Nanobody mutations against a secreted actinomycete protein

The target was a secreted protein from Actinomycetes, possibly a single domain of it. Its site combined strands and loops, with charged side chains lying among hydrophobic ones.

Target sequence: MTVTGKRARTVITAALAATGAAGLLATTAQPAAAQAVPCVQKIAVVNNGGFTMNFQITTREGALSAATDTYPINQWRLVDLSSTALPEGSDVRPLVHATAGNDELGNVFVSYCTNGQTATYTASGTTLDYQVTLLT

Starting nanobody: QVQLQESGGGLVQPGGSLRLSCAASGFLDDDDIISWVRQAPGEGREWVSSIRMDNGRTYYADSVKGRFTIARDNVKNTLYLLMDSLKSDDTAVYYCARMSLYYGRVSWGQGTQVTVSS

A model of the two together, with the target as the first chain:
Amino acid sequence: MTVTGKRARTVITAALAATGAAGLLATTAQPAAAQAVPCVQKIAVVNNGGFTMNFQITTREGALSAATDTYPINQWRLVDLSSTALPEGSDVRPLVHATAGNDELGNVFVSYCTNGQTATYTASGTTLDYQVTLLT
Amino acid sequence: QVQLQESGGGLVQPGGSLRLSCAASGFLDDDDIISWVRQAPGEGREWVSSIRMDNGRTYYADSVKGRFTIARDNVKNTLYLLMDSLKSDDTAVYYCARMSLYYGRVSWGQGTQVTVSS
Repeated sequence: MTVTGKRARTVITAALAATGAAGLLATTAQPAAAQAVPCVQKIAVVNNGGFTMNFQITTREGALSAATDTYPINQWRLVDLSSTALPEGSDVRPLVHATAGNDELGNVFVSYCTNGQTATYTASGTTLDYQVTLLT
Repeated sequence: QVQLQESGGGLVQPGGSLRLSCAASGFLDDDDIISWVRQAPGEGREWVSSIRMDNGRTYYADSVKGRFTIARDNVKNTLYLLMDSLKSDDTAVYYCARMSLYYGRVSWGQGTQVTVSS
């Protein structure tokens, strides 16, 4: 009972390159037309909630980094993924821990690469009803 | 809404074995990741092992590779952590956690204590 799960959200993009005469040229049809999600090295989480919080970075596999210190509204913390044990190429998102409240995951993953760039999420709401959203 | 309940913890000698169980009540989605996470006294939570529900692939922290195995029994809606060659450093409360690949609230169990001591 395993296979026919349909979470096969594949990045299926048909990019057909018309090719010349010889009729049998495999071209560079790229999945997703290579609309790759930009990768980042650093994750910031801005506390825009009415509570204190910290966060860890987690992966699609459920791995966890060390947590940040606890910080209040209108502050942020930055985690440099290269200083964690998480492998480059992982898809990552924050796992936020609200003090005396719920734990919430970032709404989307971003990919980790060593390029110096930062993805920023904001945590907004109350300790019992907040969301962690990637800022575009 | 998934509720998780761990069991199977206990006292064991170094080199011994234990099997932890994580019984899930409620529906586990193909999008779920079920993880074992442990916490030693005075330390933060440390990831141990995970299984992706969509493809059954398993993942392990380096500290437990070759000694621990995560497995599932879909009939009983239960996951296991089979722990062999236990060391004193494995002493911790072990939690089962359910996370969504997309977003949402993390569900945690209440934890089961594992103590490795001679």

All structures and outcomes here were computed, and none was confirmed by experiment. Each variant was made from and compared with the template, the best design so far, initially the starting nanobody. Mutations always refer to the binder.

1. D31E/R105N changed D31 in CDR1, which had no steady target contact, and R105 in CDR3, which lay against target N102 and formed a salt bridge with target E104. The calculation disfavored the pair and gave no reliable binding pose. Asparagine lacks the charge for that bridge, a plausible cause, although neither mutation was tested alone.

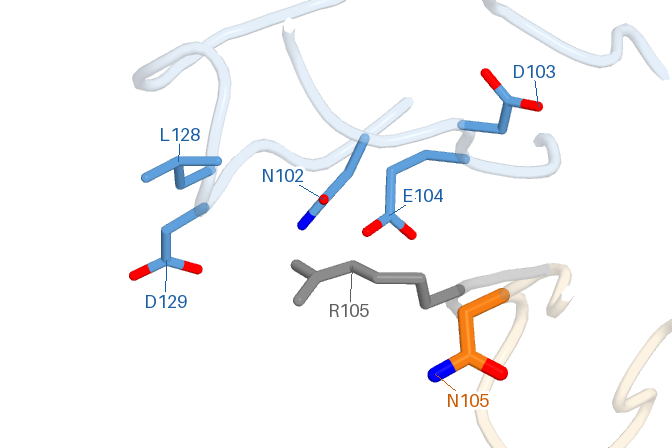
R105N is shown near target N102, D103 and E104, with the old side chain gray, the new one orange and target residues blue. Only one of the repeated predictions is pictured each time, with dashes for its possible hydrogen bonds; the text counts only contacts that most of the models share.

2. L101E put an acid in place of a CDR3 leucine that grazed target R60, R93 and F109. The modelled interface deteriorated. The binder could not be placed with confidence, so nearby arginines were evidently not enough to make glutamate useful in this template.

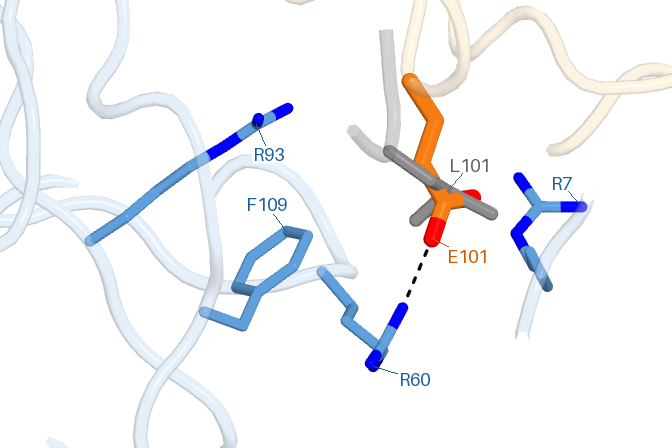
L101E is shown with target R60, R93 and F109.

3. L101S/R105G shortened both the lightly engaged leucine and the arginine paired with target E104. This variant was disfavored, and its pose was uncertain. Loss of the salt bridge or a more flexible CDR3 may have contributed.

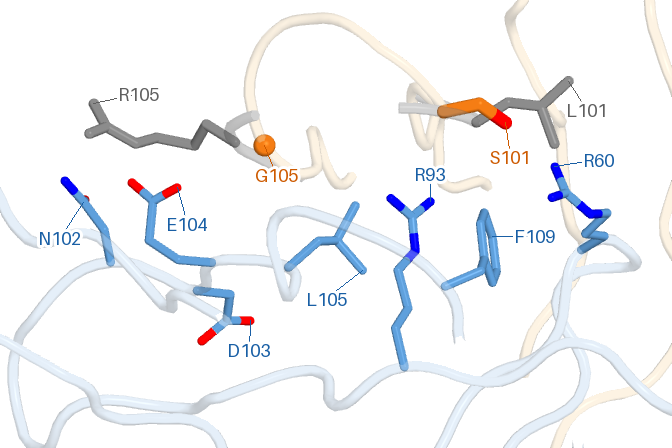
L101S/R105G is overlaid on the template pose near target R60, R93 and E104.

4. S50Y/G104R enlarged S50 in CDR2, which hydrogen-bonded to the backbone of target E61, and G104 in CDR3, which brushed target E104 and L105. The modelled interface deteriorated, leaving no dependable pose. Either bulky side chain may have been hard to fit so close to the target.

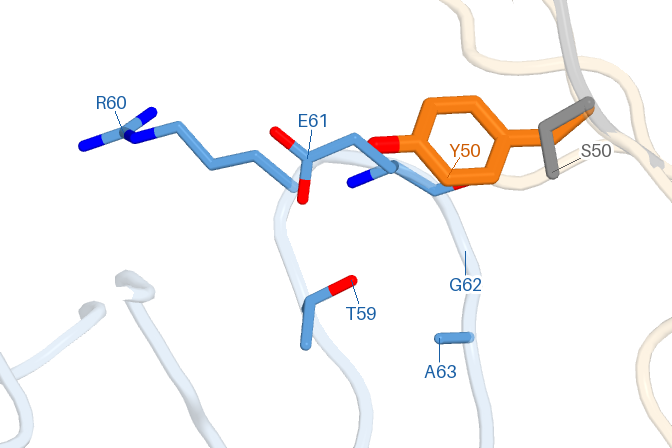
S50Y is overlaid on the template pose beside target R60, E61 and G62.

5. Y59E/L101D replaced Y59 in CDR2, which rested on target E61, and the leucine near target R60 and R93. The calculation disfavored the combination. No clear pose emerged, but exchanging an aromatic ring for an acid beside target E61 could have traded packing for repulsion.

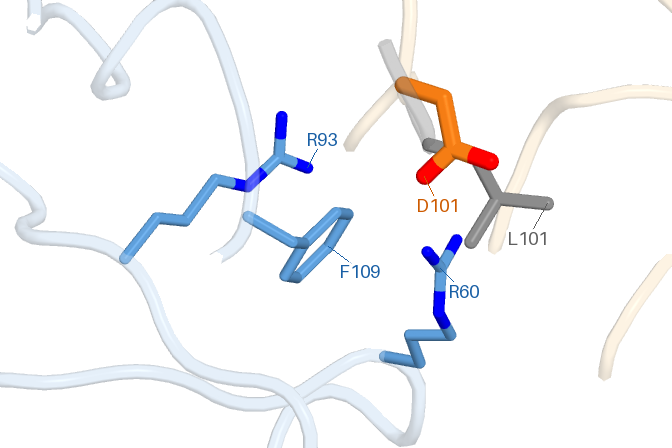
L101D is overlaid on the template pose near target R60, R93 and F109.

6. M99I/G104H altered two CDR3 residues: M99 packed against target L105, which G104 touched only lightly. The variant was disfavored and could not be positioned reliably. A branched side chain at 99 or a ring at 104 might have disturbed the fit around that leucine.

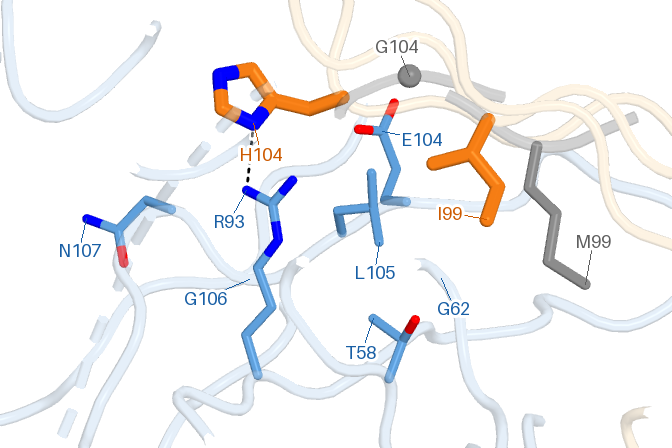
M99I/G104H is shown with target R93, E104 and L105.

7. D30Q/L101G neutralized a CDR1 aspartate with no steady target contact and removed the leucine side chain that skimmed target R60, R93 and F109. The modelled interface improved, and this variant became the template. Binder Q30 made no steady contact either, while G101 only grazed target R93 and F109. These contacts did not explain the gain or show which mutation supplied it.

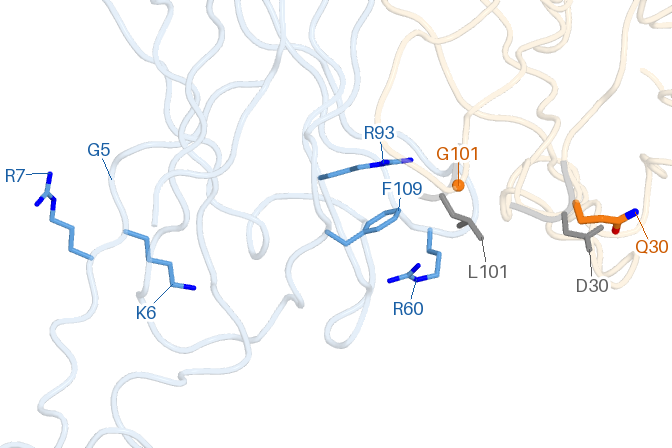
D30Q/L101G is shown with target R7, R60, R93 and F109.

8. G104P replaced a glycine that, in the new template, shared a backbone hydrogen bond with target L105. The calculation strongly disfavored it, and no trustworthy pose remained. Proline restricts the backbone, perhaps to a shape that this version of the loop could not accommodate.

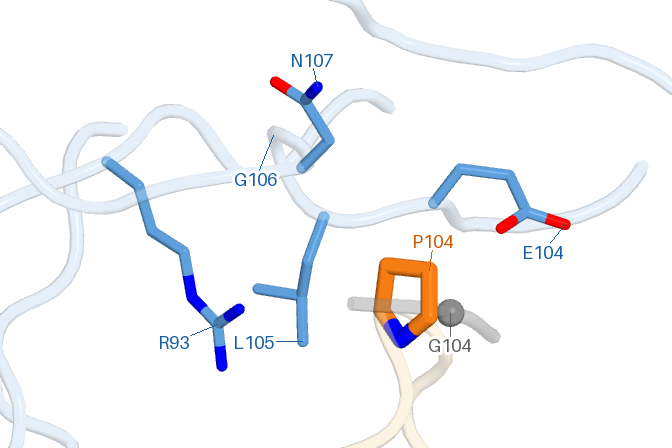
G104P is shown beside target E104, L105 and G106.

9. S100N enlarged a CDR3 serine whose backbone hydrogen-bonded to target R93. The modelled interface deteriorated sharply, and the binder's placement became uncertain. Even a backbone contact can depend on the side chain, and asparagine may have crowded or reshaped the loop.

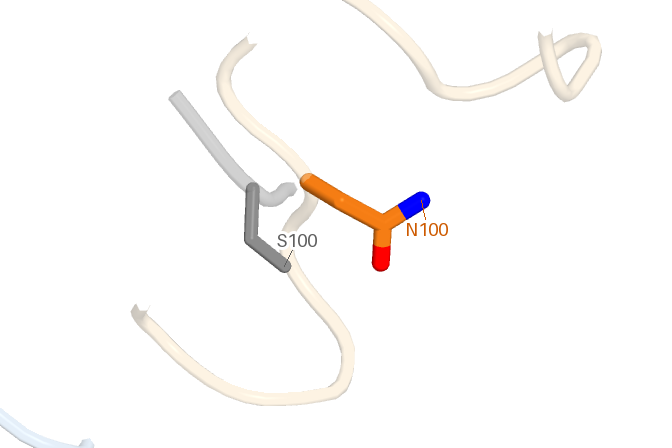
S100N is shown with no target residue close enough to draw.

10. I33V/G101E trimmed I33 in CDR1, which leaned on target E61, and added an acid at G101, which lightly touched target R93 and F109. The pair was favored and carried forward. Binder E101 formed a salt bridge with target R60, while V33 only brushed target R60 and E61. Binder M99 regained packing against target L105, and binder Y103 lost its packing against target N107. The bridge probably helped, but glutamate had been disfavored in variant 2, so its value appeared to depend on binder Q30, V33 or both.

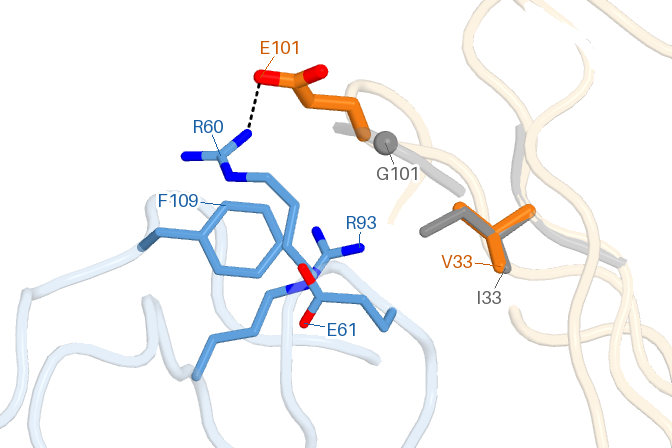
I33V/G101E is shown near target R60, E61 and R93, with the previous binder overlaid on the new pose.

11. V33D/R52T changed V33 and the CDR2 residue R52, both at the edge of target R60, with V33 also near target E61. The variant was heavily disfavored and had no well-defined pose. Both mutations made the binder more negative, which may have been costly near target E61.

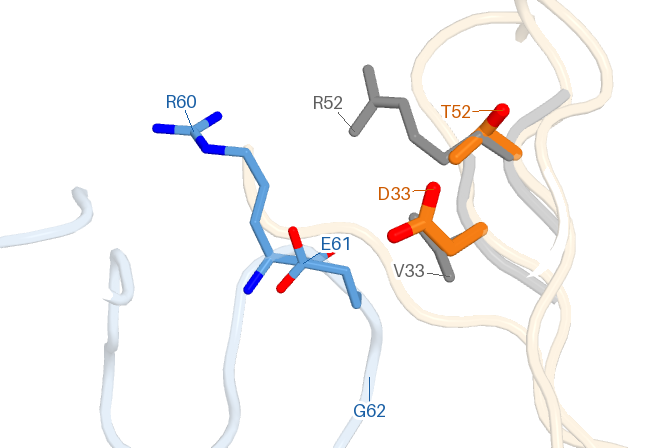
V33D/R52T is overlaid on the template pose beside target R60, E61 and G62.

12. M99Y/Y103D replaced the methionine lying against target L105 and a CDR3 tyrosine that just reached the same leucine. A large deterioration of the modelled interface followed, with no reliable pose. A rigid ring may have fitted less well than flexible methionine, or the acid may have suited the hydrophobic surroundings poorly.

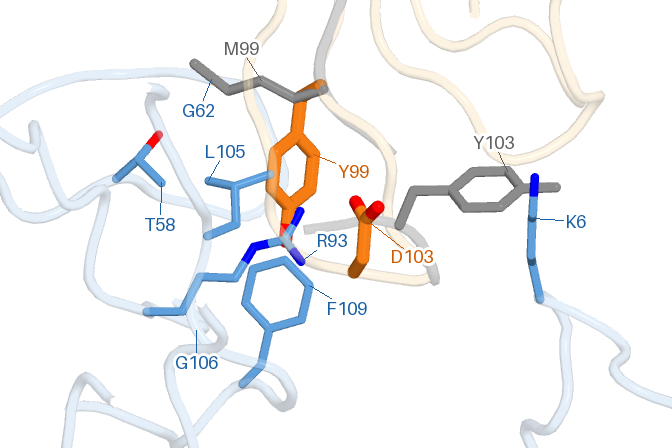
M99Y/Y103D is overlaid on the template pose near target R93, L105 and F109.

13. M99A/E101S shortened the side chains that packed against target L105 and paired with target R60, respectively. The calculation disfavored this by a wide margin and could not settle on a pose. Reduced packing and loss of the salt bridge were both plausible causes, and could not be separated.

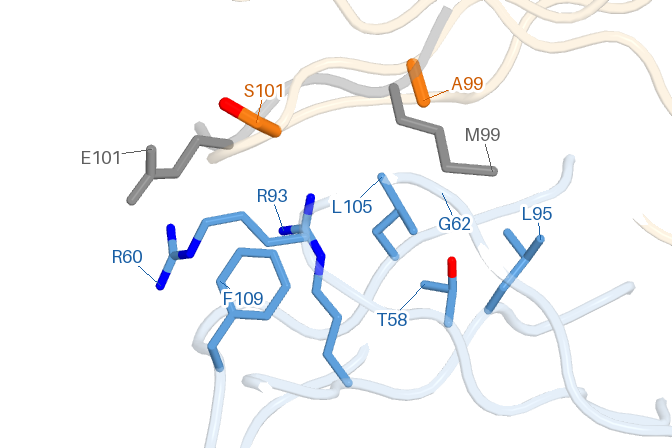
M99A/E101S is shown with target R60, R93, L95 and L105.

14. V33L/R52L placed leucines at two positions in slight contact with target R60. The modelled interface deteriorated. Binder L33 and W47 now packed against target E61, while L52 had no steady contact. Binder E101 switched its bridge from target R60 to R93, M99 moved from target L105 to G62, and S100 lost its bond to target R93. The added packing apparently did not compensate for the rearranged CDR3 contacts.

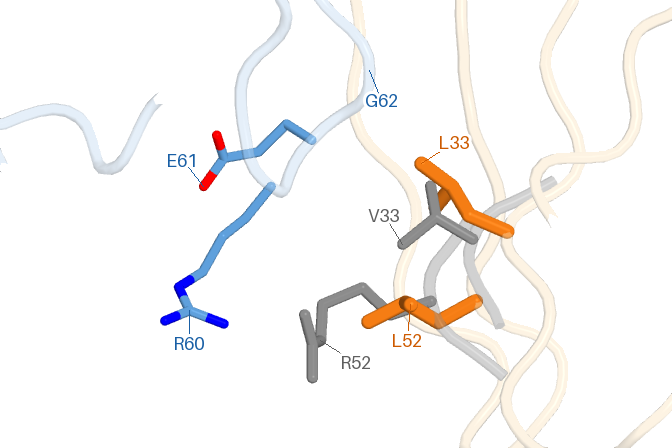
V33L/R52L is shown beside target R60, E61 and G62.

15. G104P was made in the template carrying I33V/G101E, where the glycine still shared a backbone hydrogen bond with target L105. The calculation favored it, and it joined the template. Binder P104 kept that bond, presumably through its carbonyl, since proline has no backbone NH. Its ring may have steadied a suitable loop shape. Only I33V/G101E distinguished this design from variant 8, so the effect of proline depended on that background.

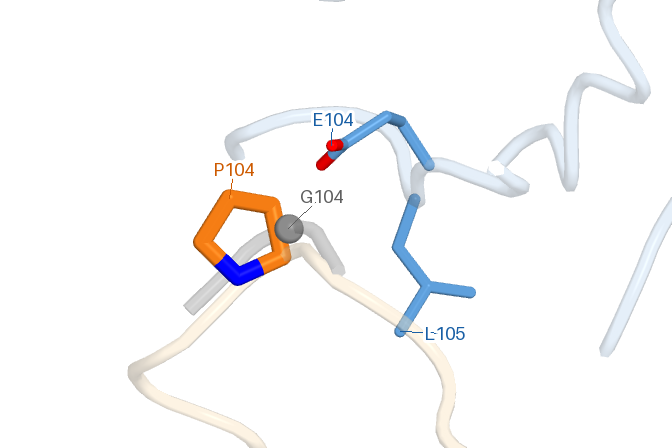
G104P is shown with target E104 and L105.

16. R105P replaced the arginine that lay against target N102 and E104 and held the latter by a salt bridge and a backbone hydrogen bond. The modelled interface deteriorated greatly. The pose shifted, binder P105 rested on target E104 and L105, and binder V106 gained packing against target D103 while losing it against target L95. Proline offers neither a charge nor a backbone NH, which probably explained the missing polar contacts.

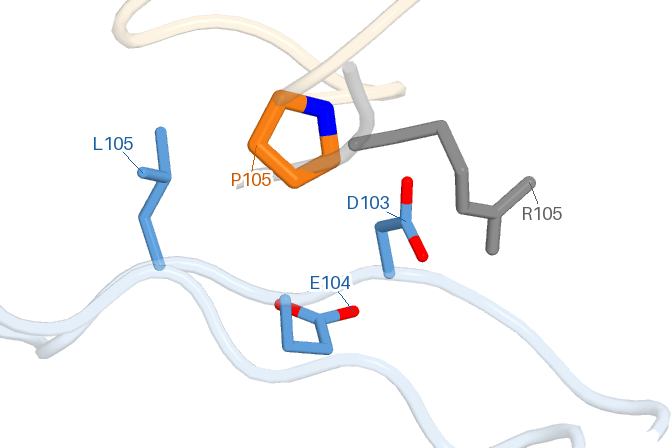
R105P is shown near target D103, E104 and L105, with the previous binder overlaid on the new pose.

The best design overall was variant 15, which carried D30Q/I33V/L101E/G104P relative to the start. The calculation favored it strongly over the starting nanobody and predicted its interface with confidence.

Final sequence: QVQLQESGGGLVQPGGSLRLSCAASGFLDQDDVISWVRQAPGEGREWVSSIRMDNGRTYYADSVKGRFTIARDNVKNTLYLLMDSLKSDDTAVYYCARMSEYYPRVSWGQGTQVTVSS

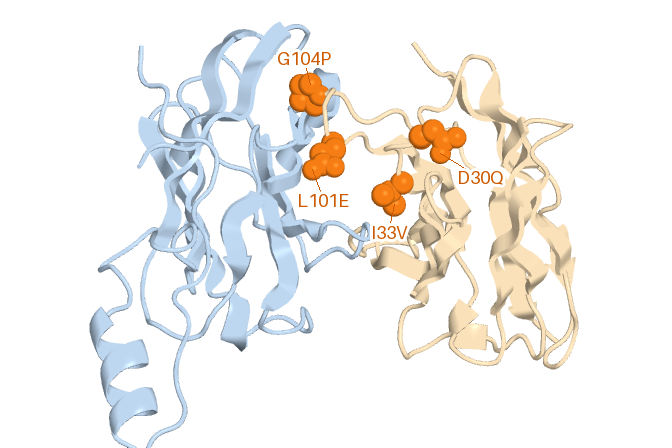
The whole final complex is shown with the target pale blue, the binder pale orange and side chains that differ from the start as orange spheres.

The predictions favored a CDR3 that lay along the target strand from N102 to L105, with binder P104 and V106 making backbone hydrogen bonds to target L105 and D103. Hydrophobic M99 and V106 covered target L105, and V106 also reached target L95. Around them, the preferred binder residues were a small serine at 100, bonded through its backbone to target R93, an acid at 101 facing target R60, and arginine at 105 facing target E104.

Outside CDR3, binder V37 and W47 supplied hydrophobic contact with the target loop around L64, while small, polar S50 and aromatic Y59 held target E61. Binder R45 and W108 offered a positive charge and a hydrogen bond to target D103. The framework contacts were never varied, so their importance was inferred from the model alone.

The predictions argued against replacing M99 or R105, enlarging S50 or S100, and placing acids near target E61, although much of that evidence came from paired mutations. Glutamate at 101 and proline at 104 were favored only in designs that also carried Q30 and V33, so these residues are best treated as a set.